# Reading substitutions in an antibody against a bacterial RES domain-containing protein

The starting design is an antibody Fv modelled against a bacterial RES domain-containing protein. Every structure and binding effect described here is predicted by computation, not measured.

Target: MNSSQHVYEIRPRKDRRGVDLISDALPFGRLWYVEPNAISNAVGYAKFRSRSHDAVIRIYDEAANVIETHEHAGDFREW

Starting design: VH: EVQLVESGGGLVKPGGSLKLSCAASGFTFSYYYMSWVRQTPEKRLEWVAMISPDGSDKYYPDSVKGRFTISRDNAKNTLYLQMSSLRSEDTAMYYCARSNPLIFMDYWGQGTLVTVSS VL: DIQMTQSPASQSASLGESVTITCLASQTIDKALAWYQQKPGKSPQLLIYAANNLQDGVPSRFSGSGSGTKFSFKISSLQAEDFVSYYCQQADQLPFTFGGGTKLEIK

Backbone model:
């Protein structure tokens, strides 16, 4: 049994054009999404990447406070 | 209507260089990751480059890394592929493609043919 | 790199039949798989993304299933325009890689 929690951070970009999606679970280093819908697209991708893993997605404001947390239980196992 | 139109293909000798262009219309170009994908004469599809919406992150497979450079000009809605040190195995139809937010290539251009031959 | 083994390489079928095409990934890719259709002389078109989501405008006779390493693509009630080539592609890790393709031919 191999179960590991994926941890995602969604942080506003300094240029204010969107958000960075950051995680050790991402093979791309990071992804970033442009407004509008930047946060919802980032959350959607994180959930997509972690369908078979427990995951936590933390959304930060510009002051580095967590303003939302999404928890996701892995519901796929390869049979 | 999303449209992607490649140009700049042609015949080039081994060791030569070529720059491909892809003109985008019908969507906000600067919002999307973009890719180049090639199809060899044997009909194999090979991904060859991807670029982030502002051009700051670029990705390549080992087969073209160091020889190909993807770039974009968001003011002109144009994607580019600079190819150098071309080899016969680079002969292919080159497509540009747009990625959706889940990073699947949802729209492709018609392609431009690159032939590398003595 | 993740190798995608697509089978069969070619398949004959009659109008109105159903066919299934398979892709095997060399390691788990969860649901990060796309299916493309390519008509002769044209570029690939996305049919299915994330293993089982139909791209907008794609007829419901096309479907996809699978997760992990084994994926299936099914065409129900084959139409004349369906006798073309199909490719899978993994989008889990770079480099993105494609299956070898399946050419579907009318009997």
């Amino acid at each position: 049994m191999n179960s590991s929690q994926h941890v995602y951070e969604i942080r506003p970009r300094k240029d204010r054009r969107g958000v960075d999606l950051i995680s050790d679970a991402l093979p791309f280093g990071r992804l970033w999404y442009v407004e509008p819908n930047a946060i919802s697209n980032a959350v959607g991708y994180a959930k997509f990447r972690s369908r078979s893993h427990d995951a936590v997605i933390r959304i930060y404001d510009e002051a580095a406070n967590v303003i939302e947390t999404h928890e996701h239980a892995g519901d796929f196992r390869e049979w | 209507e999303v449209q992607l139109v490649e140009s700049g293909g042609g015949l080039v000798k081994p060791g030569g260089s070529l720059k491909l262009s892809c003109a985008a219309s019908g969507f906000t170009f600067s919002y999307y990751y973009m890719s180049w994908v090639r199809q060899t004469p044997e009909k194999r599809l090979e991904w060859v480059a991807m670029i982030s919406p502002d051009g700051s992150d670029k990705y390549y497979p080992d087969s073209v890394k160091g020889r190909f450079t993807i770039s974009r000009d968001n003011a002109k809605n144009t994607l580019y592929l600079q190819m150098s040190s071309l080899r016969s195995e680079d002969t292919a139809m080159y497509y540009c493609a747009r990625s959706n937010p889940l990073i699947f290539m949802d729209y492709w251009g018609q392609g431009t043919l690159v032939t590398v031959s003595s | 790199d993740i190798q995608m083994t697509q089978s069969p390489a070619s398949q004959s079928a009659s109008l109105g039949e159903s066919v299934t095409i398979t892709c095997l990934a060399s390691q788990t890719i969860d649901k990060a798989l796309a299916w493309y259709q390519q008509k002769p002389g044209k570029s690939p078109q996305l049919l299915i993304y994330a293993a089982n989501n139909l791209q907008d405008g794609v007829p419901s006779r096309f479907s996809g299933s699978g997760s992990g390493t084994k994926f299936s693509f099914k065409i129900s009630s084959l139409q004349a325009e369906d006798f073309v080539s199909y490719y899978c592609q993994q989008a889990d890790q770079l480099p993105f890689t494609f299956g070898g393709g399946t050419k579907l031919e009318i009997k």

Residues are numbered sequentially along each chain. Heavy-chain CDR-H1 and CDR-H2 cover the target's L31–Y33 strand and its flanking loops, while CDR-H3 reaches the target helix bearing Y45, F48 and R49. The light chain meets that helix too, and both chains touch target F28.

Each round alters the parent, meaning the best design so far.

## Round 1: heavy-chain P53L

Problem: What happens when leucine replaces this CDR-H2 proline?

Solution: Predicted binding is stronger, and the variant becomes the parent. Proline touches target W32 and V34, whereas leucine touches only W32. Heavy-chain I103 gains contact with target F28, heavy-chain Y31 leaves target P36, and heavy-chain D54 loses its salt bridge to target R13. A larger hydrophobic side chain or a freer backbone may fit better beside the tryptophan.

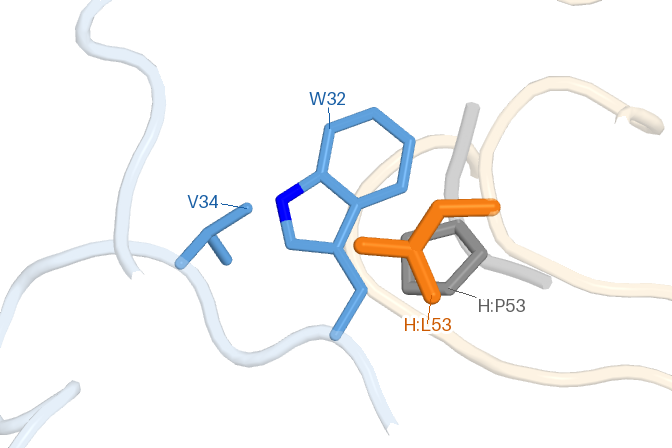
Heavy-chain P53L, with the old side chain gray, the new one orange, and target W32 and V34 blue. Throughout, dashed lines are the polar contacts of just the one model drawn; the text goes by what most predictions agree on, which may be fewer bonds.

## Round 2: heavy-chain L102I and light-chain A50I

Problem: How do isoleucines fare in CDR-H3 and CDR-L2?

Solution: Predicted affinity falls sharply, so the parent stays. In the parent, heavy-chain L102 lies against target Y45 and F48, and light-chain A50 also meets F48. The variant cannot be placed reliably. Branching near the backbone may crowd the helix, but neither substitution is tested alone.

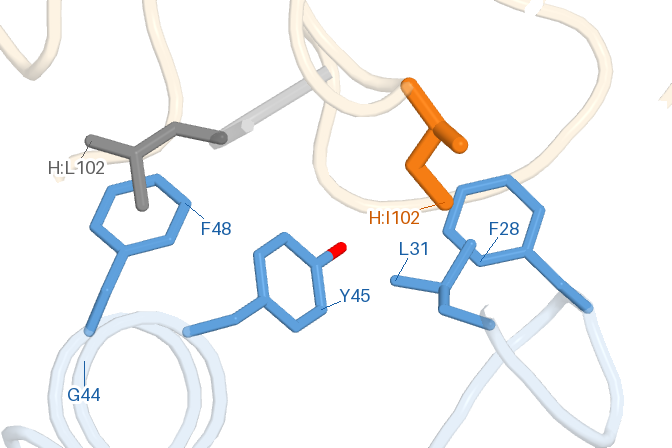
Heavy-chain L102I overlaid on the parent's pose, near target Y45 and F48.

## Round 3: heavy-chain Y33V/L102P and light-chain K31V

Problem: What follows from changing CDR-H1, CDR-H3 and CDR-L1 together?

Solution: The predicted loss is large, and nothing is kept. In the parent, heavy-chain Y33 touches target L31 and hydrogen-bonds to the target W32 backbone, heavy-chain L102 meets the helix, and light-chain K31 lies against the similarly charged target R51. No dependable pose emerges for the variant. Lost packing and hydrogen bonding could outweigh any relief of repulsion.

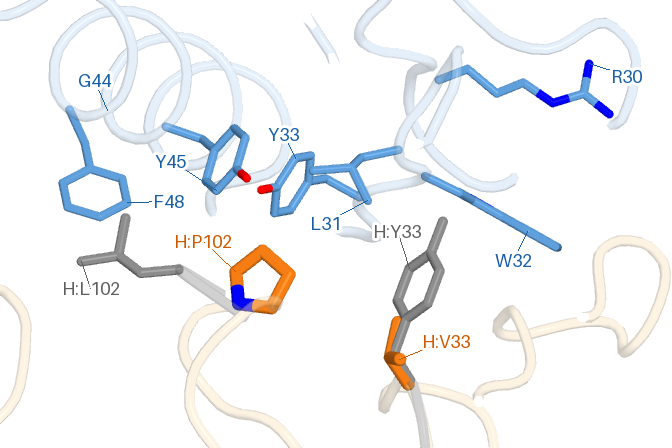
Heavy-chain Y33V/L102P overlaid on the parent's pose, near target L31, W32, Y45 and F48.

## Round 4: light-chain D92F/Q93N

Problem: What if CDR-L3 trades an acid for a ring and shortens an amide?

Solution: Predicted affinity rises, and both substitutions carry forward. Light-chain F92 exchanges a salt bridge with target R49 for packing against it, keeping its backbone hydrogen bond. Light-chain N93 hydrogen-bonds to R49, which glutamine only grazes. Aromatic rings can lie favorably along arginine, though either substitution could supply the gain.

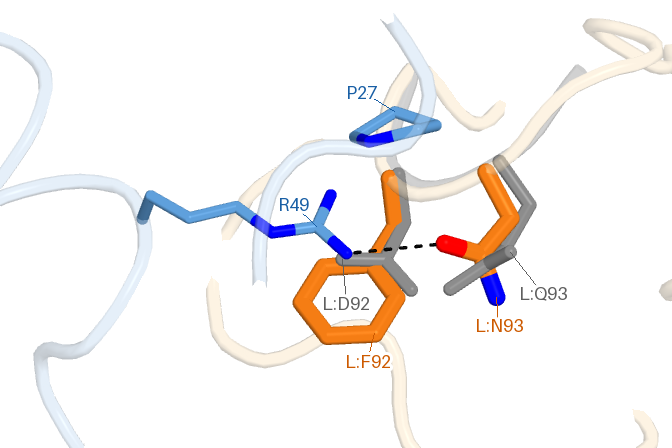
Light-chain D92F/Q93N with target P27 and R49.

## Round 5: heavy-chain D54E

Problem: What does lengthening this CDR-H2 acid do?

Solution: Predicted binding is weaker, so aspartate remains. Both acids rest against target W32, and glutamate adds a salt bridge to target R17. These contacts do not explain the loss, although immobilizing a longer side chain may carry a cost.

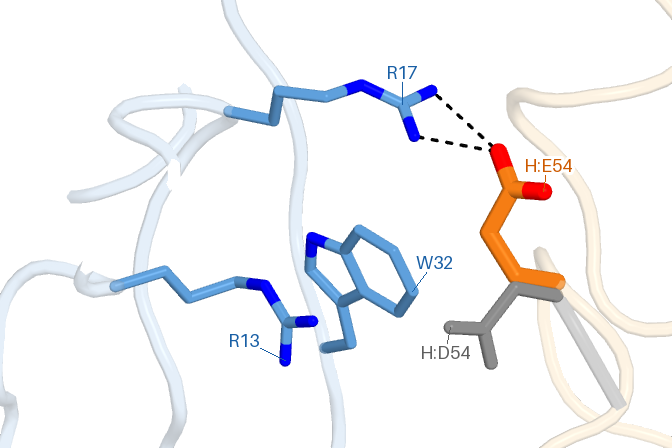
Heavy-chain D54E with target R13, R17 and W32.

## Round 6: heavy-chain L53P

Problem: How does the original CDR-H2 proline fare in the current parent?

Solution: The reversal brings a predicted loss, and leucine stays. Either residue touches target W32, and proline restores the salt bridge between heavy-chain D54 and target R13. As in round 1, the predictions prefer leucine even without that bridge.

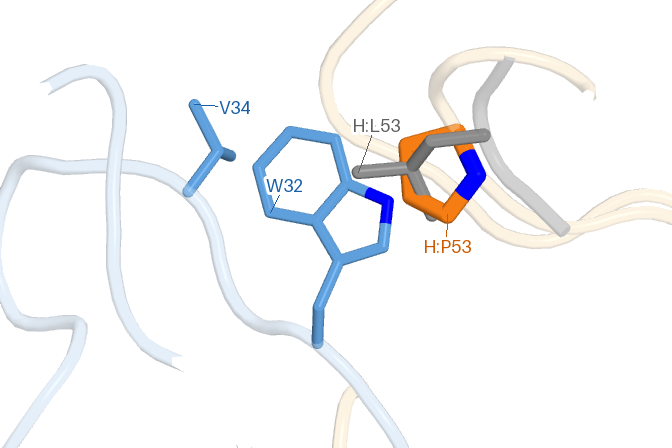
Heavy-chain L53P beside target W32 and V34.

## Round 7: heavy-chain D57E/I103L

Problem: What comes of conservative substitutions in CDR-H2 and CDR-H3?

Solution: Predicted binding is much weaker, and the pair is dropped. Heavy-chain E57 trades aspartate's salt bridge with target R30 for packing and a hydrogen bond at the target G29 backbone. Heavy-chain Y59 loses its hydrogen bond to the target F28 backbone. Heavy-chain L103 still touches target F28 and L31, though its different branching may fit less well. This round cannot separate the effects.

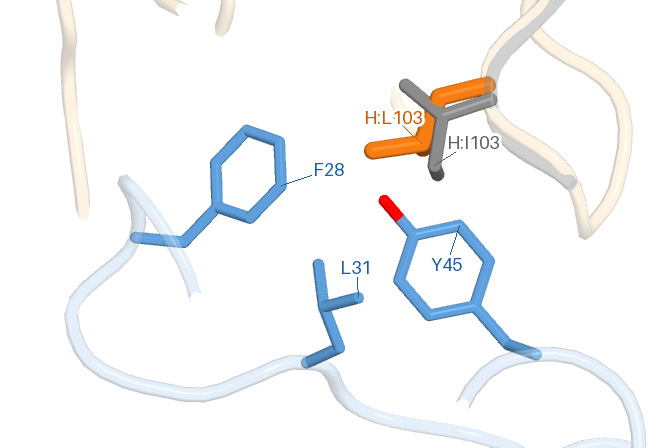
Heavy-chain I103L among target F28, L31 and Y45.

## Round 8: heavy-chain D54G

Problem: What happens when this CDR-H2 side chain is removed?

Solution: Predicted affinity is about the same, and the parent is retained. Aspartate lies against target W32, while glycine scarcely reaches it. That contact may contribute little, or glycine's flexibility may compensate.

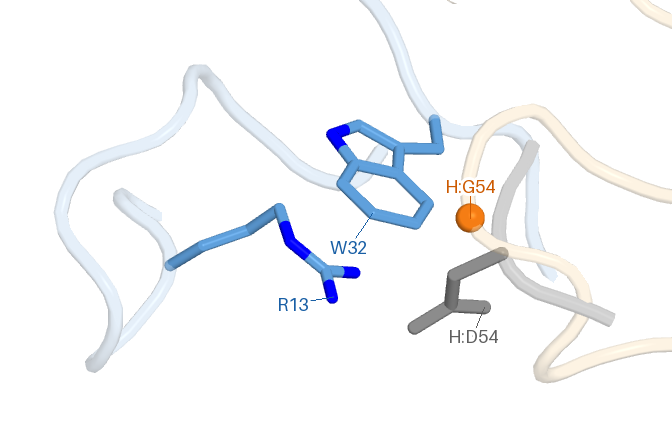
Heavy-chain D54G with target R13 and W32.

## Round 9: heavy-chain S52N/D57E

Problem: How does CDR-H2 respond to two larger polar residues?

Solution: The pair yields a predicted gain and enters the parent. Heavy-chain N52 just brushes target W32, where serine has no lasting contact. Heavy-chain E57 gives up the salt bridge to target R30 without finding a steady partner. The contacts leave the gain unexplained. Since D57E also appears in round 7, I103L becomes the likelier cause of that loss.

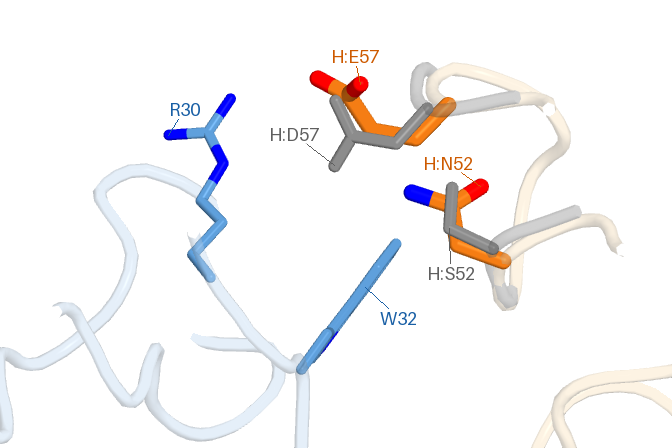
Heavy-chain S52N/D57E near target R30 and W32.

## Round 10: light-chain A32F/N53K/L94F

Problem: What do phenylalanines in CDR-L1 and CDR-L3 do alongside a CDR-L2 lysine?

Solution: Predicted binding strengthens, and all three are kept. Light-chain F32 lies against target Y45, F48 and R49, where alanine only grazes F48. Light-chain F94 keeps contact with target F28 and adds P27, while light-chain position 53 has no steady partner before or after.

Heavy-chain E57 now hydrogen-bonds to the target backbone at G29 and R30. Meanwhile, heavy-chain F104 leaves target F48, and light-chain F96 leaves target F28. Broader aromatic coverage of the helix is a plausible cause, but is not isolated.

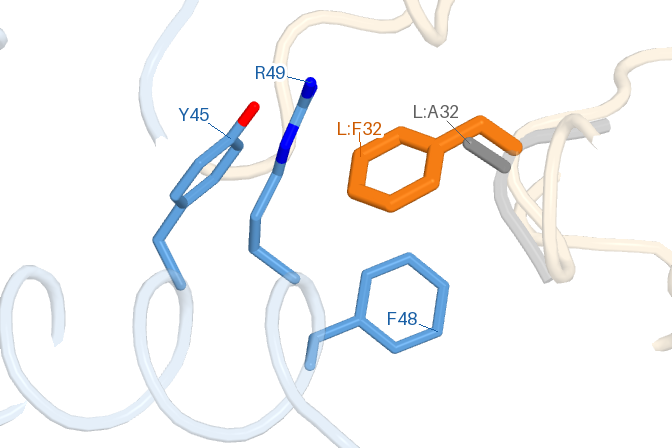
Light-chain A32F with target Y45, F48 and R49.

## Round 11: light-chain D30G/N52Y

Problem: What if CDR-L1 takes a glycine and CDR-L2 a tyrosine?

Solution: Predicted binding hardly changes, so the parent stands. Glycine gives up light-chain D30's salt bridge to target R51 and hydrogen bond to target S52. Neither residue at light-chain position 52 steadily engages the target, and heavy-chain Y33 gains contact with target F28. The lost polar contacts seem dispensable or offset.

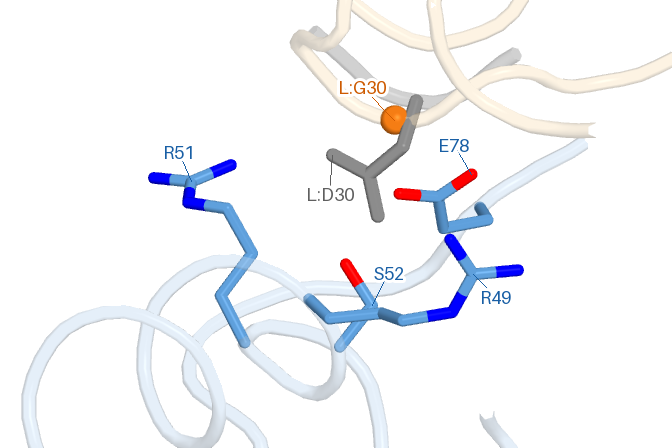
Light-chain D30G near target R49, R51 and S52.

## Round 12: heavy-chain Y31L/Y33Q

Problem: What follows from replacing these CDR-H1 tyrosines?

Solution: A large predicted loss follows, and both tyrosines stay. Heavy-chain L31 preserves contact with target V34. Heavy-chain Q33, however, loses the hydrogen bonds to the target R30 and W32 backbone and hardly reaches target L31, making it the likelier cause. Light-chain N93 also loses its hydrogen bond to target R49. New heavy-chain contacts with target R13, Y45 and F48 do not compensate.

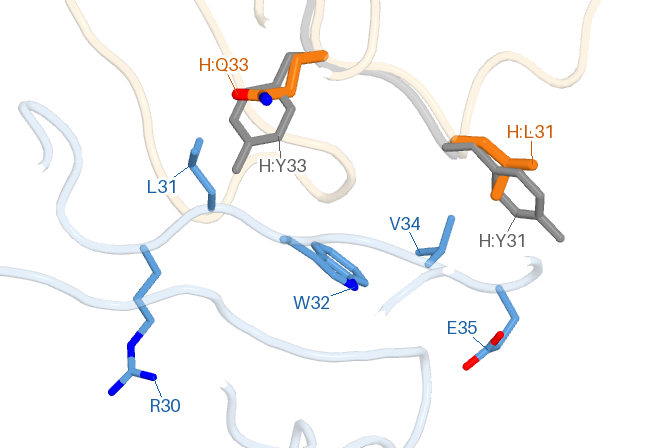
Heavy-chain Y31L/Y33Q with target R30, L31, W32 and V34.

## Round 13: heavy-chain Y33F and light-chain N52K

Problem: What happens with phenylalanine in CDR-H1 and lysine in CDR-L2?

Solution: Predicted affinity falls steeply, and neither is adopted. Heavy-chain F33 still touches target L31, but the hydrogen bonds to the target R30 and W32 backbone vanish and the pose shifts. Light-chain position 52 still has no steady contact. The missing tyrosine hydroxyl is the probable cause, although an effect of lysine's charge is not excluded.

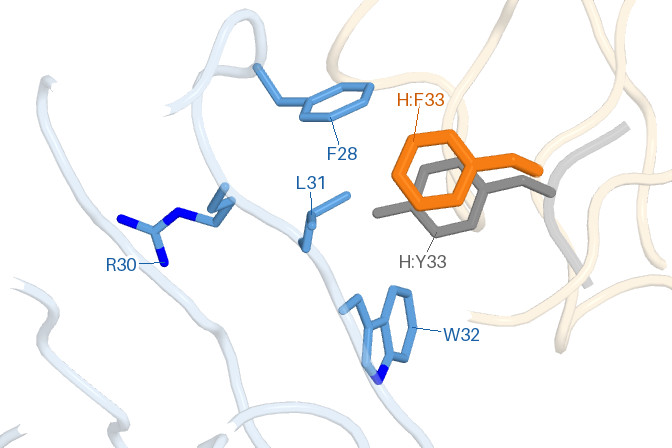
Heavy-chain Y33F with target F28, R30, L31 and W32.

## Round 14: light-chain N52G

Problem: How does glycine alone fare at this CDR-L2 position?

Solution: Predicted affinity holds roughly level, leaving the parent in place. Neither asparagine nor glycine makes a lasting target contact, which suggests that this position contributes little.

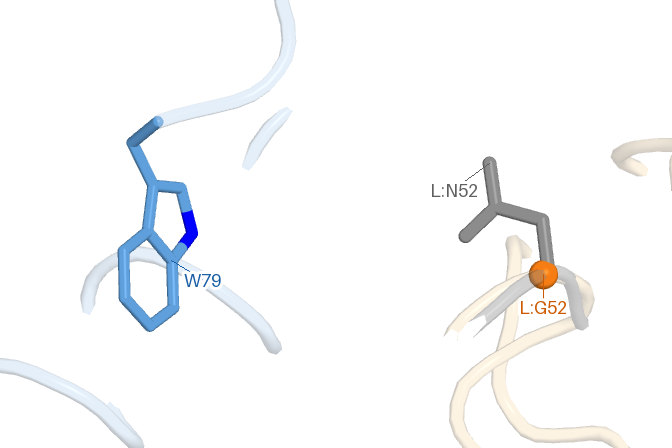
Light-chain N52G with target W79.

## Round 15: light-chain K31M/F94L

Problem: What results from methionine in CDR-L1 and the original leucine in CDR-L3?

Solution: There is no clear predicted gain or loss, and the parent remains. Light-chain M31 keeps lysine's contacts with target F48 and R51 without the like charge. Light-chain L94 keeps target F28 but loses P27, light-chain F96 returns to target F28, and heavy-chain E57 releases the target backbone. Unless the substitutions cancel, L94F probably contributes little to round 10's gain.

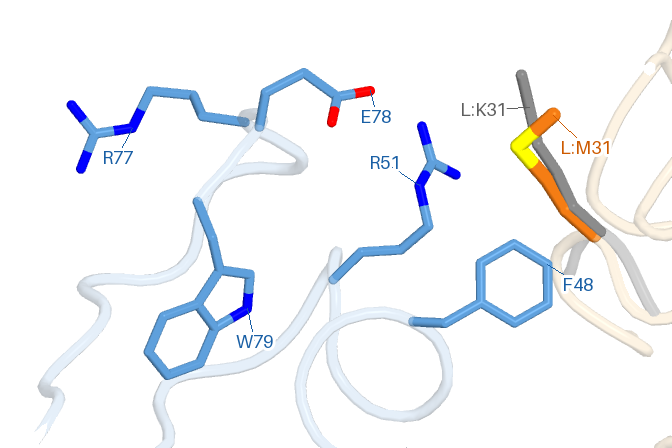
Light-chain K31M near target F48 and R51.

## The final design

The best design comes from round 10, with much stronger predicted binding than the start and a confidently modelled interface. It carries heavy-chain S52N/P53L/D57E and light-chain A32F/N53K/D92F/Q93N/L94F.

Final design: VH: EVQLVESGGGLVKPGGSLKLSCAASGFTFSYYYMSWVRQTPEKRLEWVAMINLDGSEKYYPDSVKGRFTISRDNAKNTLYLQMSSLRSEDTAMYYCARSNPLIFMDYWGQGTLVTVSS VL: DIQMTQSPASQSASLGESVTITCLASQTIDKFLAWYQQKPGKSPQLLIYAANKLQDGVPSRFSGSGSGTKFSFKISSLQAEDFVSYYCQQAFNFPFTFGGGTKLEIK

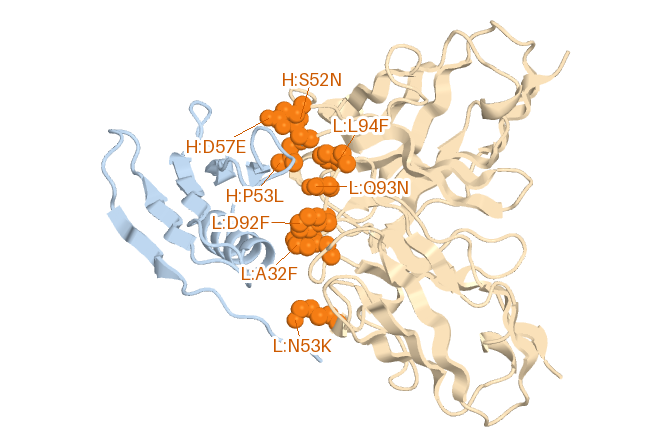
The final complex, with the target pale blue, the binder pale orange and the side chains that differ from the start as orange spheres.

## What this target wants from a binder

Along the target strand, the predictions favor tyrosine at heavy-chain 33, apparently because its ring covers target L31 while its hydroxyl bonds to the backbone. They prefer leucine to proline at heavy-chain 53, beside target W32.

Around the helix and target F28, they favor closely fitted hydrophobic residues: heavy-chain L102 and I103, a small light-chain A50 and an aromatic light-chain F32. At target R49, they favor the ring and amide of light-chain F92 and N93. These preferences, like that for the tyrosine, are inferred from combined substitutions.

Light-chain positions 30, 31, 52 and 94 look more tolerant. The predictions argue against replacing heavy-chain Y33, reshaping heavy-chain L102 or I103, or lengthening heavy-chain D54 to glutamate. Despite the target's many arginines, an extra salt bridge is no reliable route to stronger predicted binding.